Designing a nanobody against a DUF1330 protein

How can a binder grip a surface where oily side chains lie among negative charges? Covering nonpolar groups is generally favorable, but taking water away from a carboxylate is costly. The DUF1330 domain-containing protein from an unclassified Sphingobium poses this problem at a site made of helix, strand and loop residues.

Target sequence: MTIYIVSAMDKHDERLYAEYEADAHATFAGHDDIEILAISDHVRAIEGEPPGQRMVLIRAADEAAFDRWYHSPAYQAAKAKRLAASHARFTVMLD

Starting nanobody: QVQLQESGGGLVQPGGSLRLSCAASGTVKLQSTWGWYRQAPGKERELVASIVLAGITKYAESVEGRFTISRDNVKNTLYLQMNSLKPEDTAMYYCRDEDSDSWGQGTQVTVSS

The predicted pose of the binder on its target:
């Protein structure tokens, strides 16, 4: 069953975050069941307040597909840079 | 399979500008590197500019500061704004989507006095 992942965060180290992005980009090889649908550093509120400076929308074929990618050694290594470079507001699954 | 079609080439004087377009038959994934390459007669095809994810761009040193790559996800179109054109920019320009390993047919850019 297709699922969606939504992340919001505030970047405070743009250079290190860019290193994360390069590393994370490489991790999609071999995970054709994960797709980035949207990324924006310019989140505009229509109603309420923006939940973060940057938002990412991911589609996965199912929860197992997301888990295989998210918990892969390559992605976990990249994730350390993201966590050092930004303040995570949330990462949630919509199923 | 994504099909790509370039347009916007032509003859232009040095110092002029052109905007190339590459229309895709469907969605090019954000995680796929989508880019422009060029090939002058007798030379190897070289990367000009590429874009991935949320606007992570790469430019050949020879065009940096003069060319700007961008994409429109609603129109499934990749653009190359080429300013301050030089005779050395004369080449056939190709669009490529790395995920599908798809190439367009090319559009000719000729910069001559």
């Amino acid at each position: 069953m297709t699922i969606y992942i939504v992340s919001a965060m505030d970047k405070h180290d743009e250079r290190l975050y860019a290193e994360y992005e390069a590393d994370a980009h490489a991790t999609f090889a071999g995970h054709d069941d994960i797709e980035i649908l949207a990324i924006s550093d310019h989140v505009r509120a229509i109603e309420g307040e923006p939940p973060g400076q940057r938002m990412v929308l991911i589609r996965a074929a199912d929860e197992a597909a997301f888990d295989r990618w998210y918990h892969s050694p390559a992605y976990q290594a990249a994730k350390a840079k993201r966590l050092a470079a930004s303040h995570a507001r949330f990462t949630v699954m919509l199923d | 399979q994504v099909q790509l079609q370039e347009s916007g080439g032509g003859l232009v004087q040095p110092g002029g500008s052109l905007r190339l377009s590459c229309a895709a038959s469907g969605t090019v994934k954000l995680q796929s590197t989508w880019g422009w390459y060029r090939q002058a007669p007798g030379k190897e095809r070289e990367l000009v500019a590429s874009i991935v994810l949320a606007g992570i761009t790469k430019y050949a040193e020879s065009v940096e500061g003069r060319f700007t790559i961008s994409r429109d996800n609603v129109k499934n179109t990749l653009y190359l704004q080429m300013n301050s054109l030089k005779p050395e920019d004369t080449a056939m320009y190709y669009c490529r989507d790395e995920d599908s390993d798809s190439w367009g047919q090319g559009t000719q850019v000729t910069v001559s006095s």

All structures and binding outcomes here are computed predictions, not measurements. Residues are numbered sequentially along each chain, without an antibody numbering scheme.

In the nanobody's CDR1 loop, K29 initially rests on target E35, and L30 on target I36 and A38. Binder Q31 touches target F28 and E35, hydrogen-bonds to the target backbone at I34 and I36, and makes a backbone hydrogen bond to target H25. In CDR2, V52 meets target H25, L53 target H25 and I39, A54 target I39, and I56 target E21. Each step mutates the reference, the best nanobody so far.

1. What does G55F do in CDR2? Predicted binding is far weaker. Binder G55 has no lasting target contact, and the mutant cannot be placed reliably. The loop may lack room for a large ring, though no contact shows this.

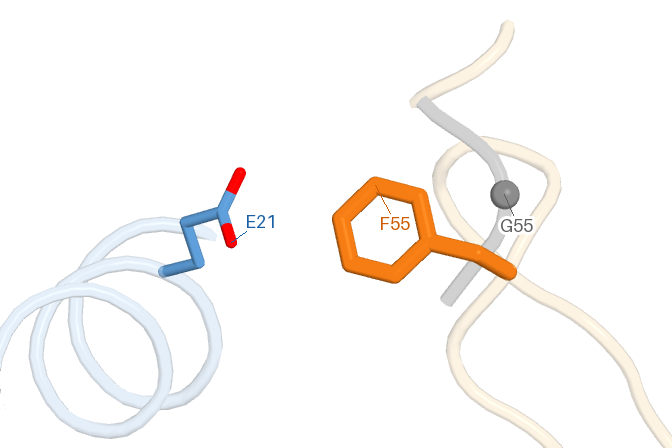
G55F near target E21, with the old residue in gray, the new one in orange and the target in blue. Each close-up shows one of several predicted models, with close polar atoms joined by dashes; the text follows the consensus of the predictions, so the two can differ.

2. Does S100T in CDR3 make a difference? Predicted binding is essentially unchanged, and the reference stays. Neither serine nor threonine steadily engages the target, so the added methyl group probably has nothing to cover.

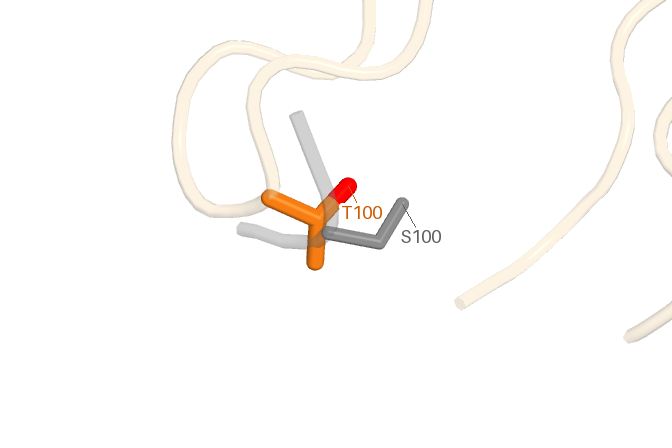
S100T, with no target residue near enough to draw.

3. How does L53R fare? It comes out far behind in the prediction. Leucine lies against target H25 and I39, whereas the arginine variant has no dependable bound arrangement. Despite the acids nearby, this spot seems to call for a nonpolar group.

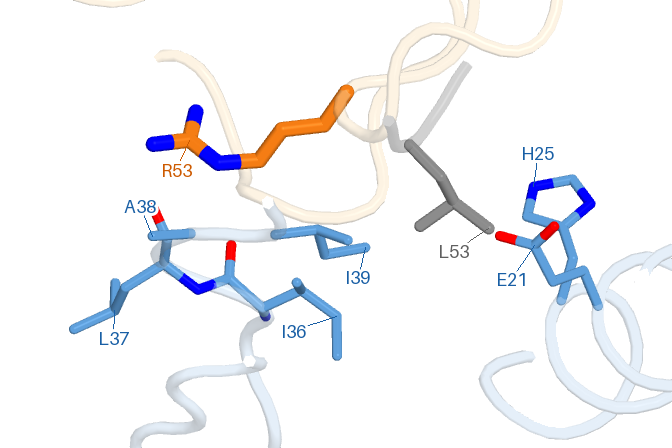
L53R laid onto the earlier pose, among target E21, H25, I36 and I39.

4. What follows from combining T33V, I56L and E98D? Predicted binding is stronger, and all three enter the reference. Binder L56 keeps the contact with target E21 and adds A22, while position 33 still only grazes target H25 and position 98 has no steady partner. Elsewhere, binder L53 gains target E21, binder D99 nears the like-charged target D32, and binder Q31 loses target H25 and E35. Better packing on the helix is plausible, but no single mutation can be credited.

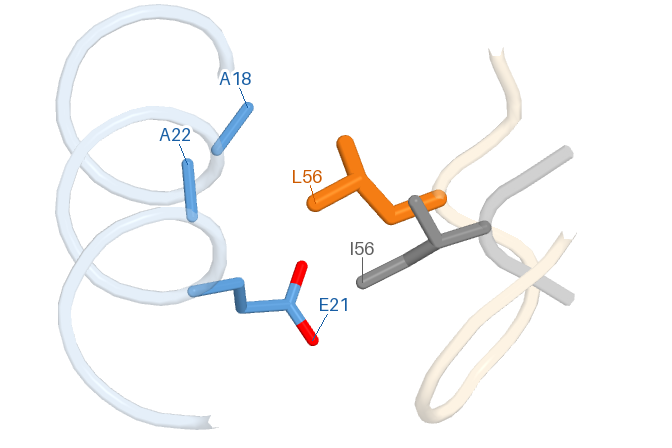
I56L beside target A18, E21 and A22.

5. What happens with L53F? Predicted binding is improved, making this the new reference. Leucine touches target E21, H25 and I39; phenylalanine keeps these and adds A24, F28 and I36. Its broad, flat ring appears to fill the largely nonpolar space between helix and strand more completely.

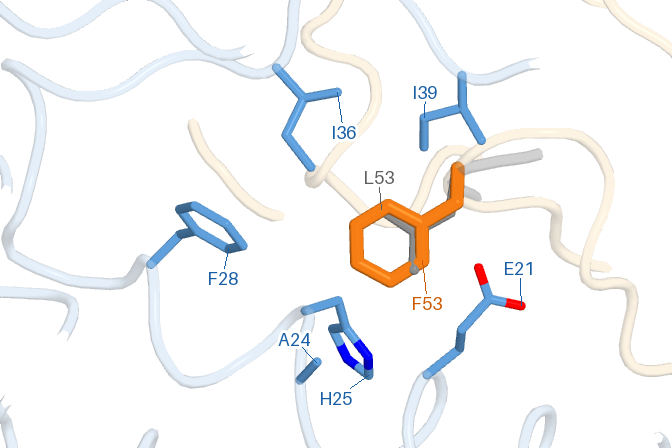
L53F among target E21, A24, H25, F28, I36 and I39.

6. How do K29R, V33S and L56M perform together? They are expected to hurt badly. Binder R29 gains a salt bridge to target D32 and a hydrogen bond to the target I34 backbone. However, S33 only brushes target H25, where V33 sits snugly in the reference, M56 lacks the contact L56 now has with target A18, and binder F53 loses target A24. The new polar bonds may not repay the lost packing, though the mutations' effects are entangled.

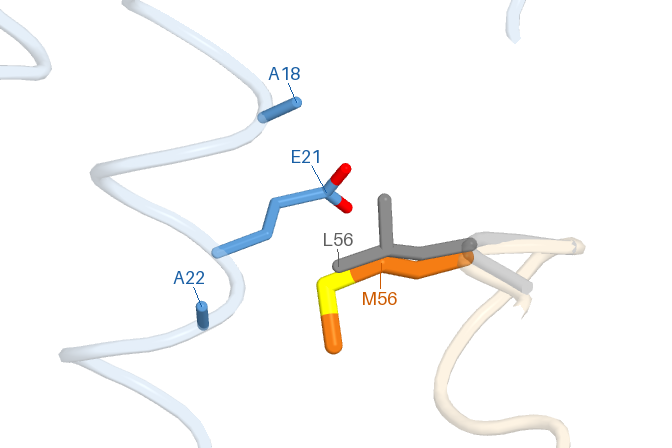
L56M beside target A18, E21 and A22.

7. What is the effect of Q31L? Predicted binding is reduced. Leucine touches target F28 and I36, and its backbone bonds to target H25, but it cannot replace glutamine's hydrogen bonds to the target backbone at I34 and I36. Binder V33 and F53 also lose helix contacts, suggesting that the amide helps seat the wider interface.

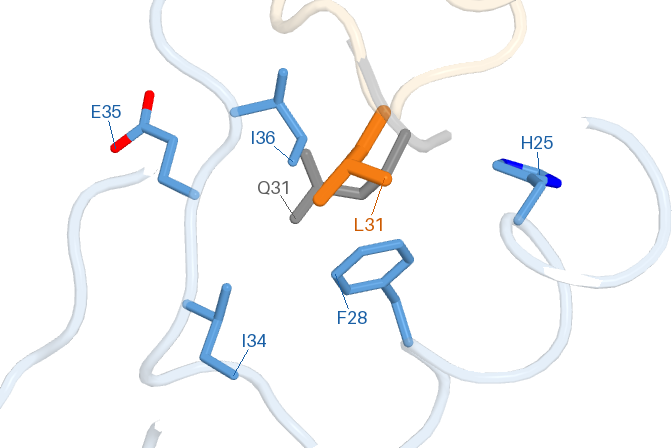
Q31L with target H25, F28, I34, E35 and I36.

8. Where does the pair V33H and F53W land? It falls behind the reference in the prediction. Histidine keeps valine's contact with target H25, but tryptophan loses phenylalanine's contacts with target E21, A24 and F28. The larger ring may fit less well, although V33H could share the blame.

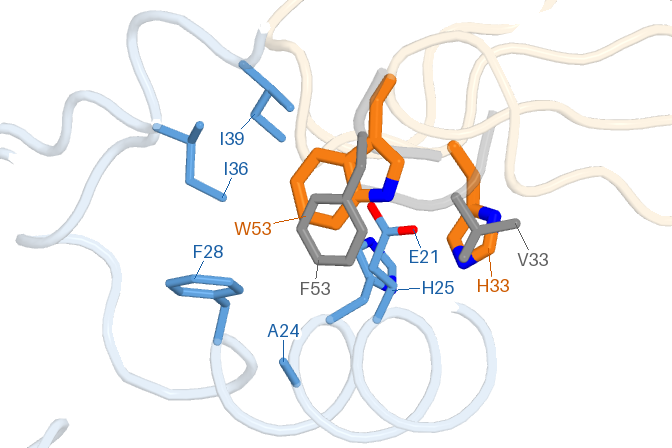
F53W and V33H with target E21, A24, H25, F28, I36 and I39.

9. What about L30I with G55E? Predicted binding is much weaker. Binder position 30 trades target A38 for I39, and binder V52 loses target H25. Where glycine had no steady partner, glutamate brings a negative charge close to target D41. Repulsion and altered packing could both contribute.

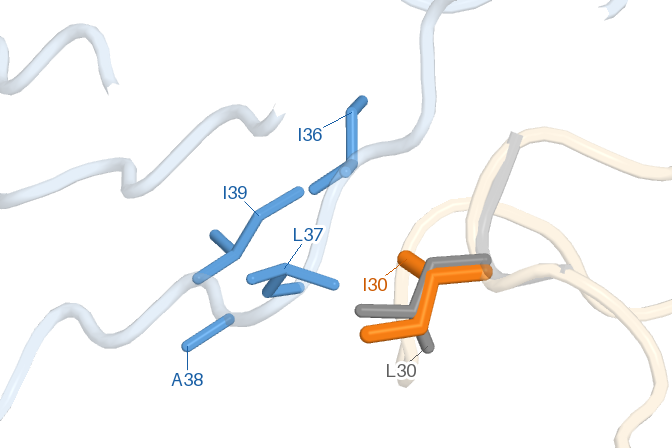
L30I beside target I36, L37, A38 and I39.

10. How does the design respond to L30S, V52I and L56F? Predicted binding is sharply reduced. In the reference, L30 covers the target strand while V52 and L56 cover the helix; the variant finds no reliable placement. Without trustworthy new contacts, the cause remains unresolved.

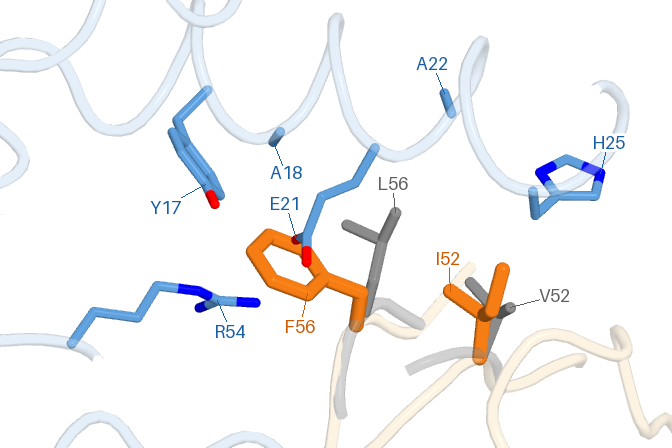
L56F and V52I laid onto the earlier pose, near target A18, E21, A22 and H25.

11. What does L30N bring? It is expected to hurt. Asparagine hydrogen-bonds to the target I36 backbone and touches target I36 and I39, but gives up leucine's contact with target A38. Binder F53 also loses target A24. An amide must shed water to sit on this oily patch, and the new bond probably does not cover that cost.

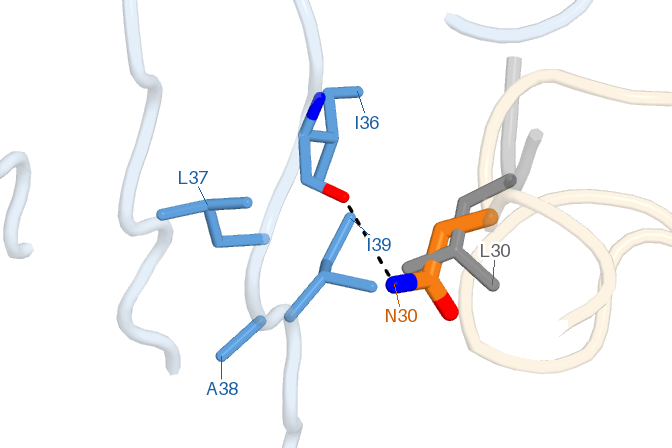
L30N beside target I36, L37, A38 and I39.

12. What comes of T27R, Q31L and L56R? The trio comes out far behind in the prediction, with no convincing bound structure. Binder T27 only skims target E35 in the reference, but Q31 bonds to the strand and L56 covers target A18, E21 and A22. Q31L was already unfavorable alone, and either arginine may deepen the loss.

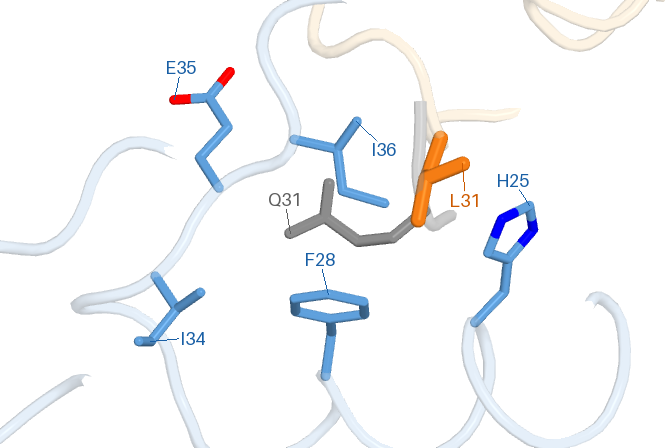
Q31L among target H25, F28, I34, E35 and I36.

13. How does L30I do by itself? Predicted binding is weaker. Isoleucine retains target I36 and A38 and adds I39, so its own contacts do not explain the result. Branching nearer the backbone may shift the interface, as binder F53 loses target A24. The larger drop in step 9 suggests that G55E added a penalty there.

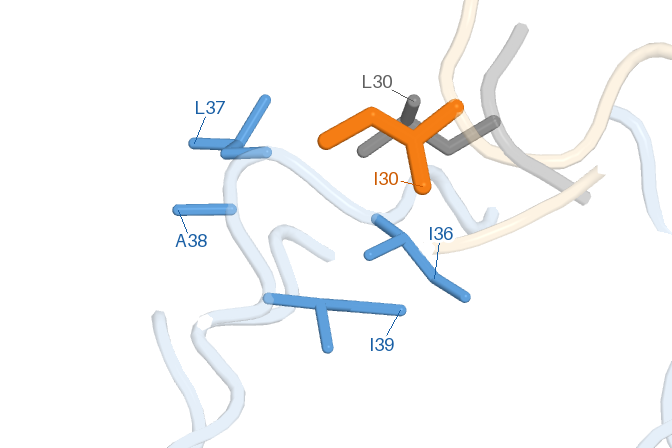
L30I with target I36, L37, A38 and I39.

14. What does the prediction make of L56W? It comes out far behind. Tryptophan touches target A18, E21 and A22, as leucine does, and adds a hydrogen bond to the A18 backbone. These contacts leave the loss unexplained, though the bulky ring may be awkward to accommodate.

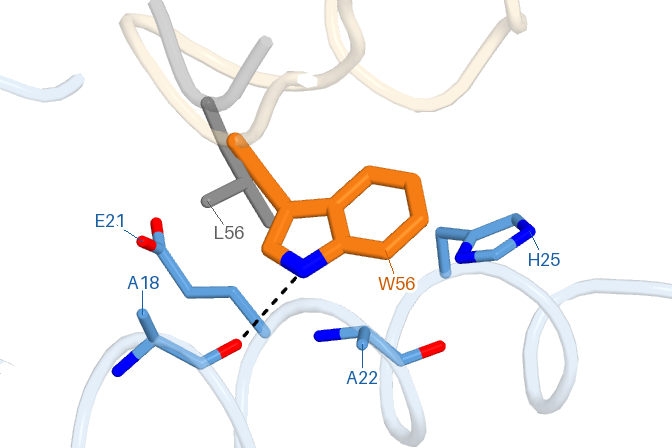
L56W near target A18, E21, A22 and H25.

15. Does K29R alone change anything? Predicted binding is reduced. Both side chains are positive and lie against target E35, and the salt bridge to target D32 from step 6 does not appear. The contacts offer no clear cause, but conserving charge evidently does not guarantee an equivalent residue.

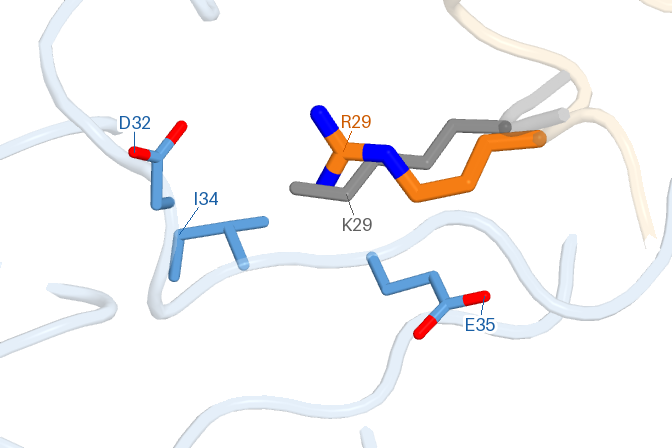
K29R near target D32, I34 and E35.

16. How do Q31N and A54V compare with the reference? They are expected to hurt. Asparagine keeps the bond to the target I36 backbone but loses the one to I34, along with the contact with target F28. Valine reaches target I39, which binder A54 no longer steadily touches. The shorter amide may lack the necessary reach, although its effect is not isolated.

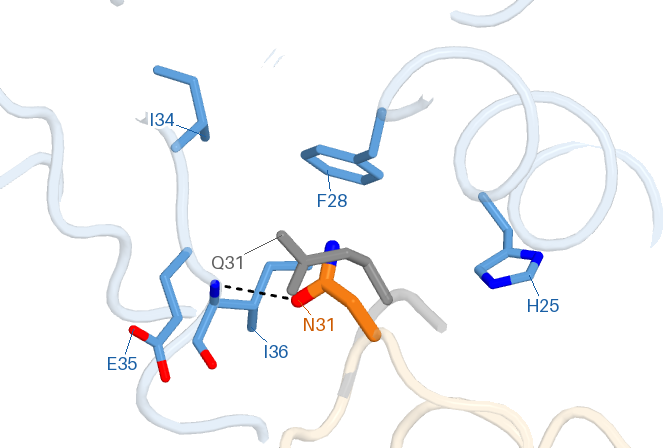
Q31N with target H25, F28, I34, E35 and I36.

17. What results from A54Y? Predicted binding is far weaker. Unlike alanine, tyrosine hydrogen-bonds to target H25 and lies on target I36 and I39. Meanwhile, binder F53 loses target E21, A24 and H25. The new ring seems to gain its contacts by displacing a better-fitting neighbor.

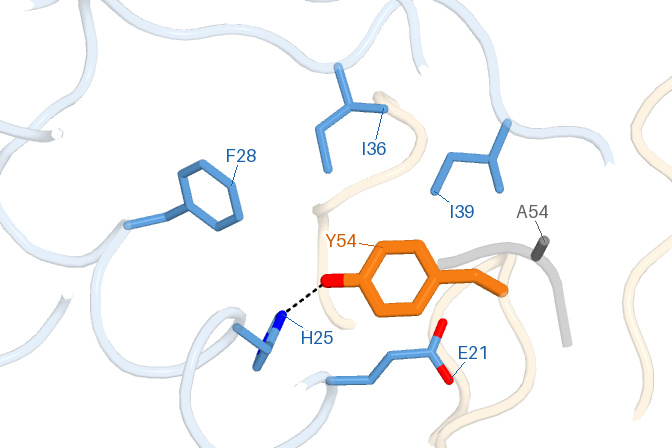
A54Y among target E21, H25, F28, I36 and I39.

18. What if F53L, A54F and L56W are combined? Predicted binding is greatly reduced. The reference's contacts through binder F53 and L56 give way to an uncertain placement. Blame cannot be apportioned, but the set reverses step 5, repeats step 14 and resembles step 17.

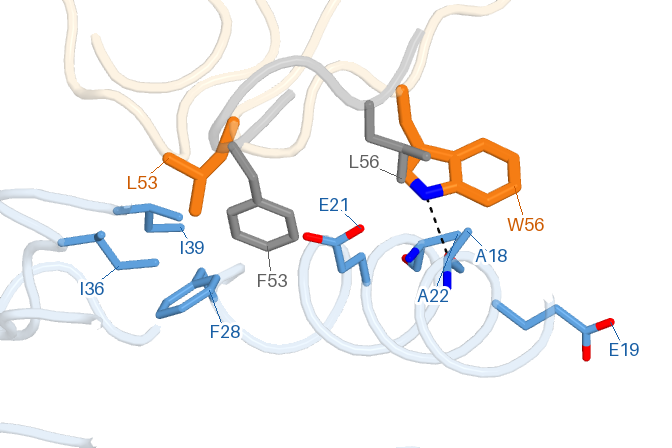
F53L and L56W near target A18, E21, A22, F28, I36 and I39.

19. How do A54G and G55D fare together? Predicted binding is stronger, and both join the reference. Binder position 54 has no steady contact before or after. D55, unlike the glycine it replaces, forms a salt bridge with target R54, although it also lies near the negative target E21 and D41. That bridge, absent with glutamate in step 9, may outweigh the repulsion, and the neighboring glycine may help the loop adjust. Neither mutation is tested alone.

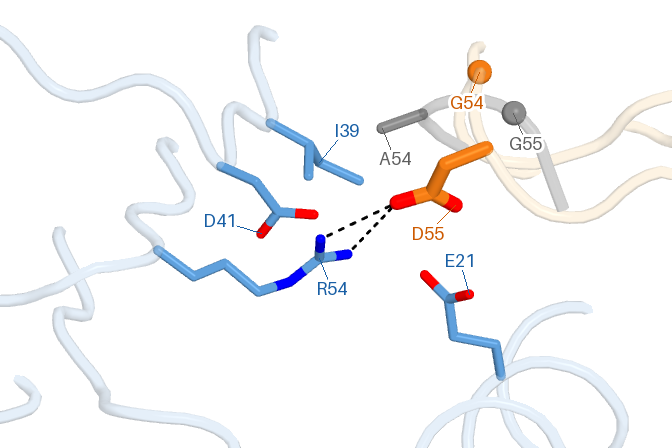
G55D and A54G near target E21, I39, D41 and R54.

The best design carries T33V, L53F, A54G, G55D, I56L and E98D. Its predicted binding is far stronger than that of the start, and its modelled interface is moderately confident.

Final sequence: QVQLQESGGGLVQPGGSLRLSCAASGTVKLQSVWGWYRQAPGKERELVASIVFGDLTKYAESVEGRFTISRDNVKNTLYLQMNSLKPEDTAMYYCRDDDSDSWGQGTQVTVSS

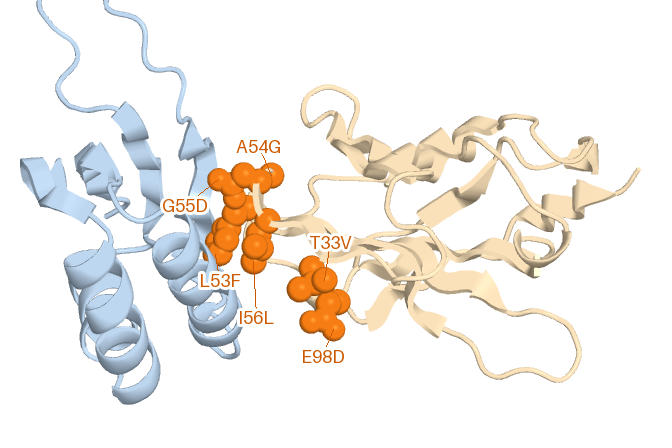
The whole final complex, with the target pale blue, the binder pale orange and side chains that differ from the start as orange spheres.

What does this target want from a binder? The predictions favor closely fitted nonpolar side chains: phenylalanine at binder position 53 between helix and strand, leucine at 30 on target I36 and A38, and leucine at 56 along the helix, with valines at 33 and 52 against target H25. They favor polar groups with specific partners: glutamine at 31 for the target's strand backbone, lysine at 29 beside target E35 and, together with glycine at 54, aspartate at 55 facing target R54.

They disfavor arginine at binder position 53, aromatic rings at 54 through 56, polar or beta-branched replacements at 30, and giving up the glutamine at 31. Above all, they caution against adding a contact at the expense of binder F53's fit.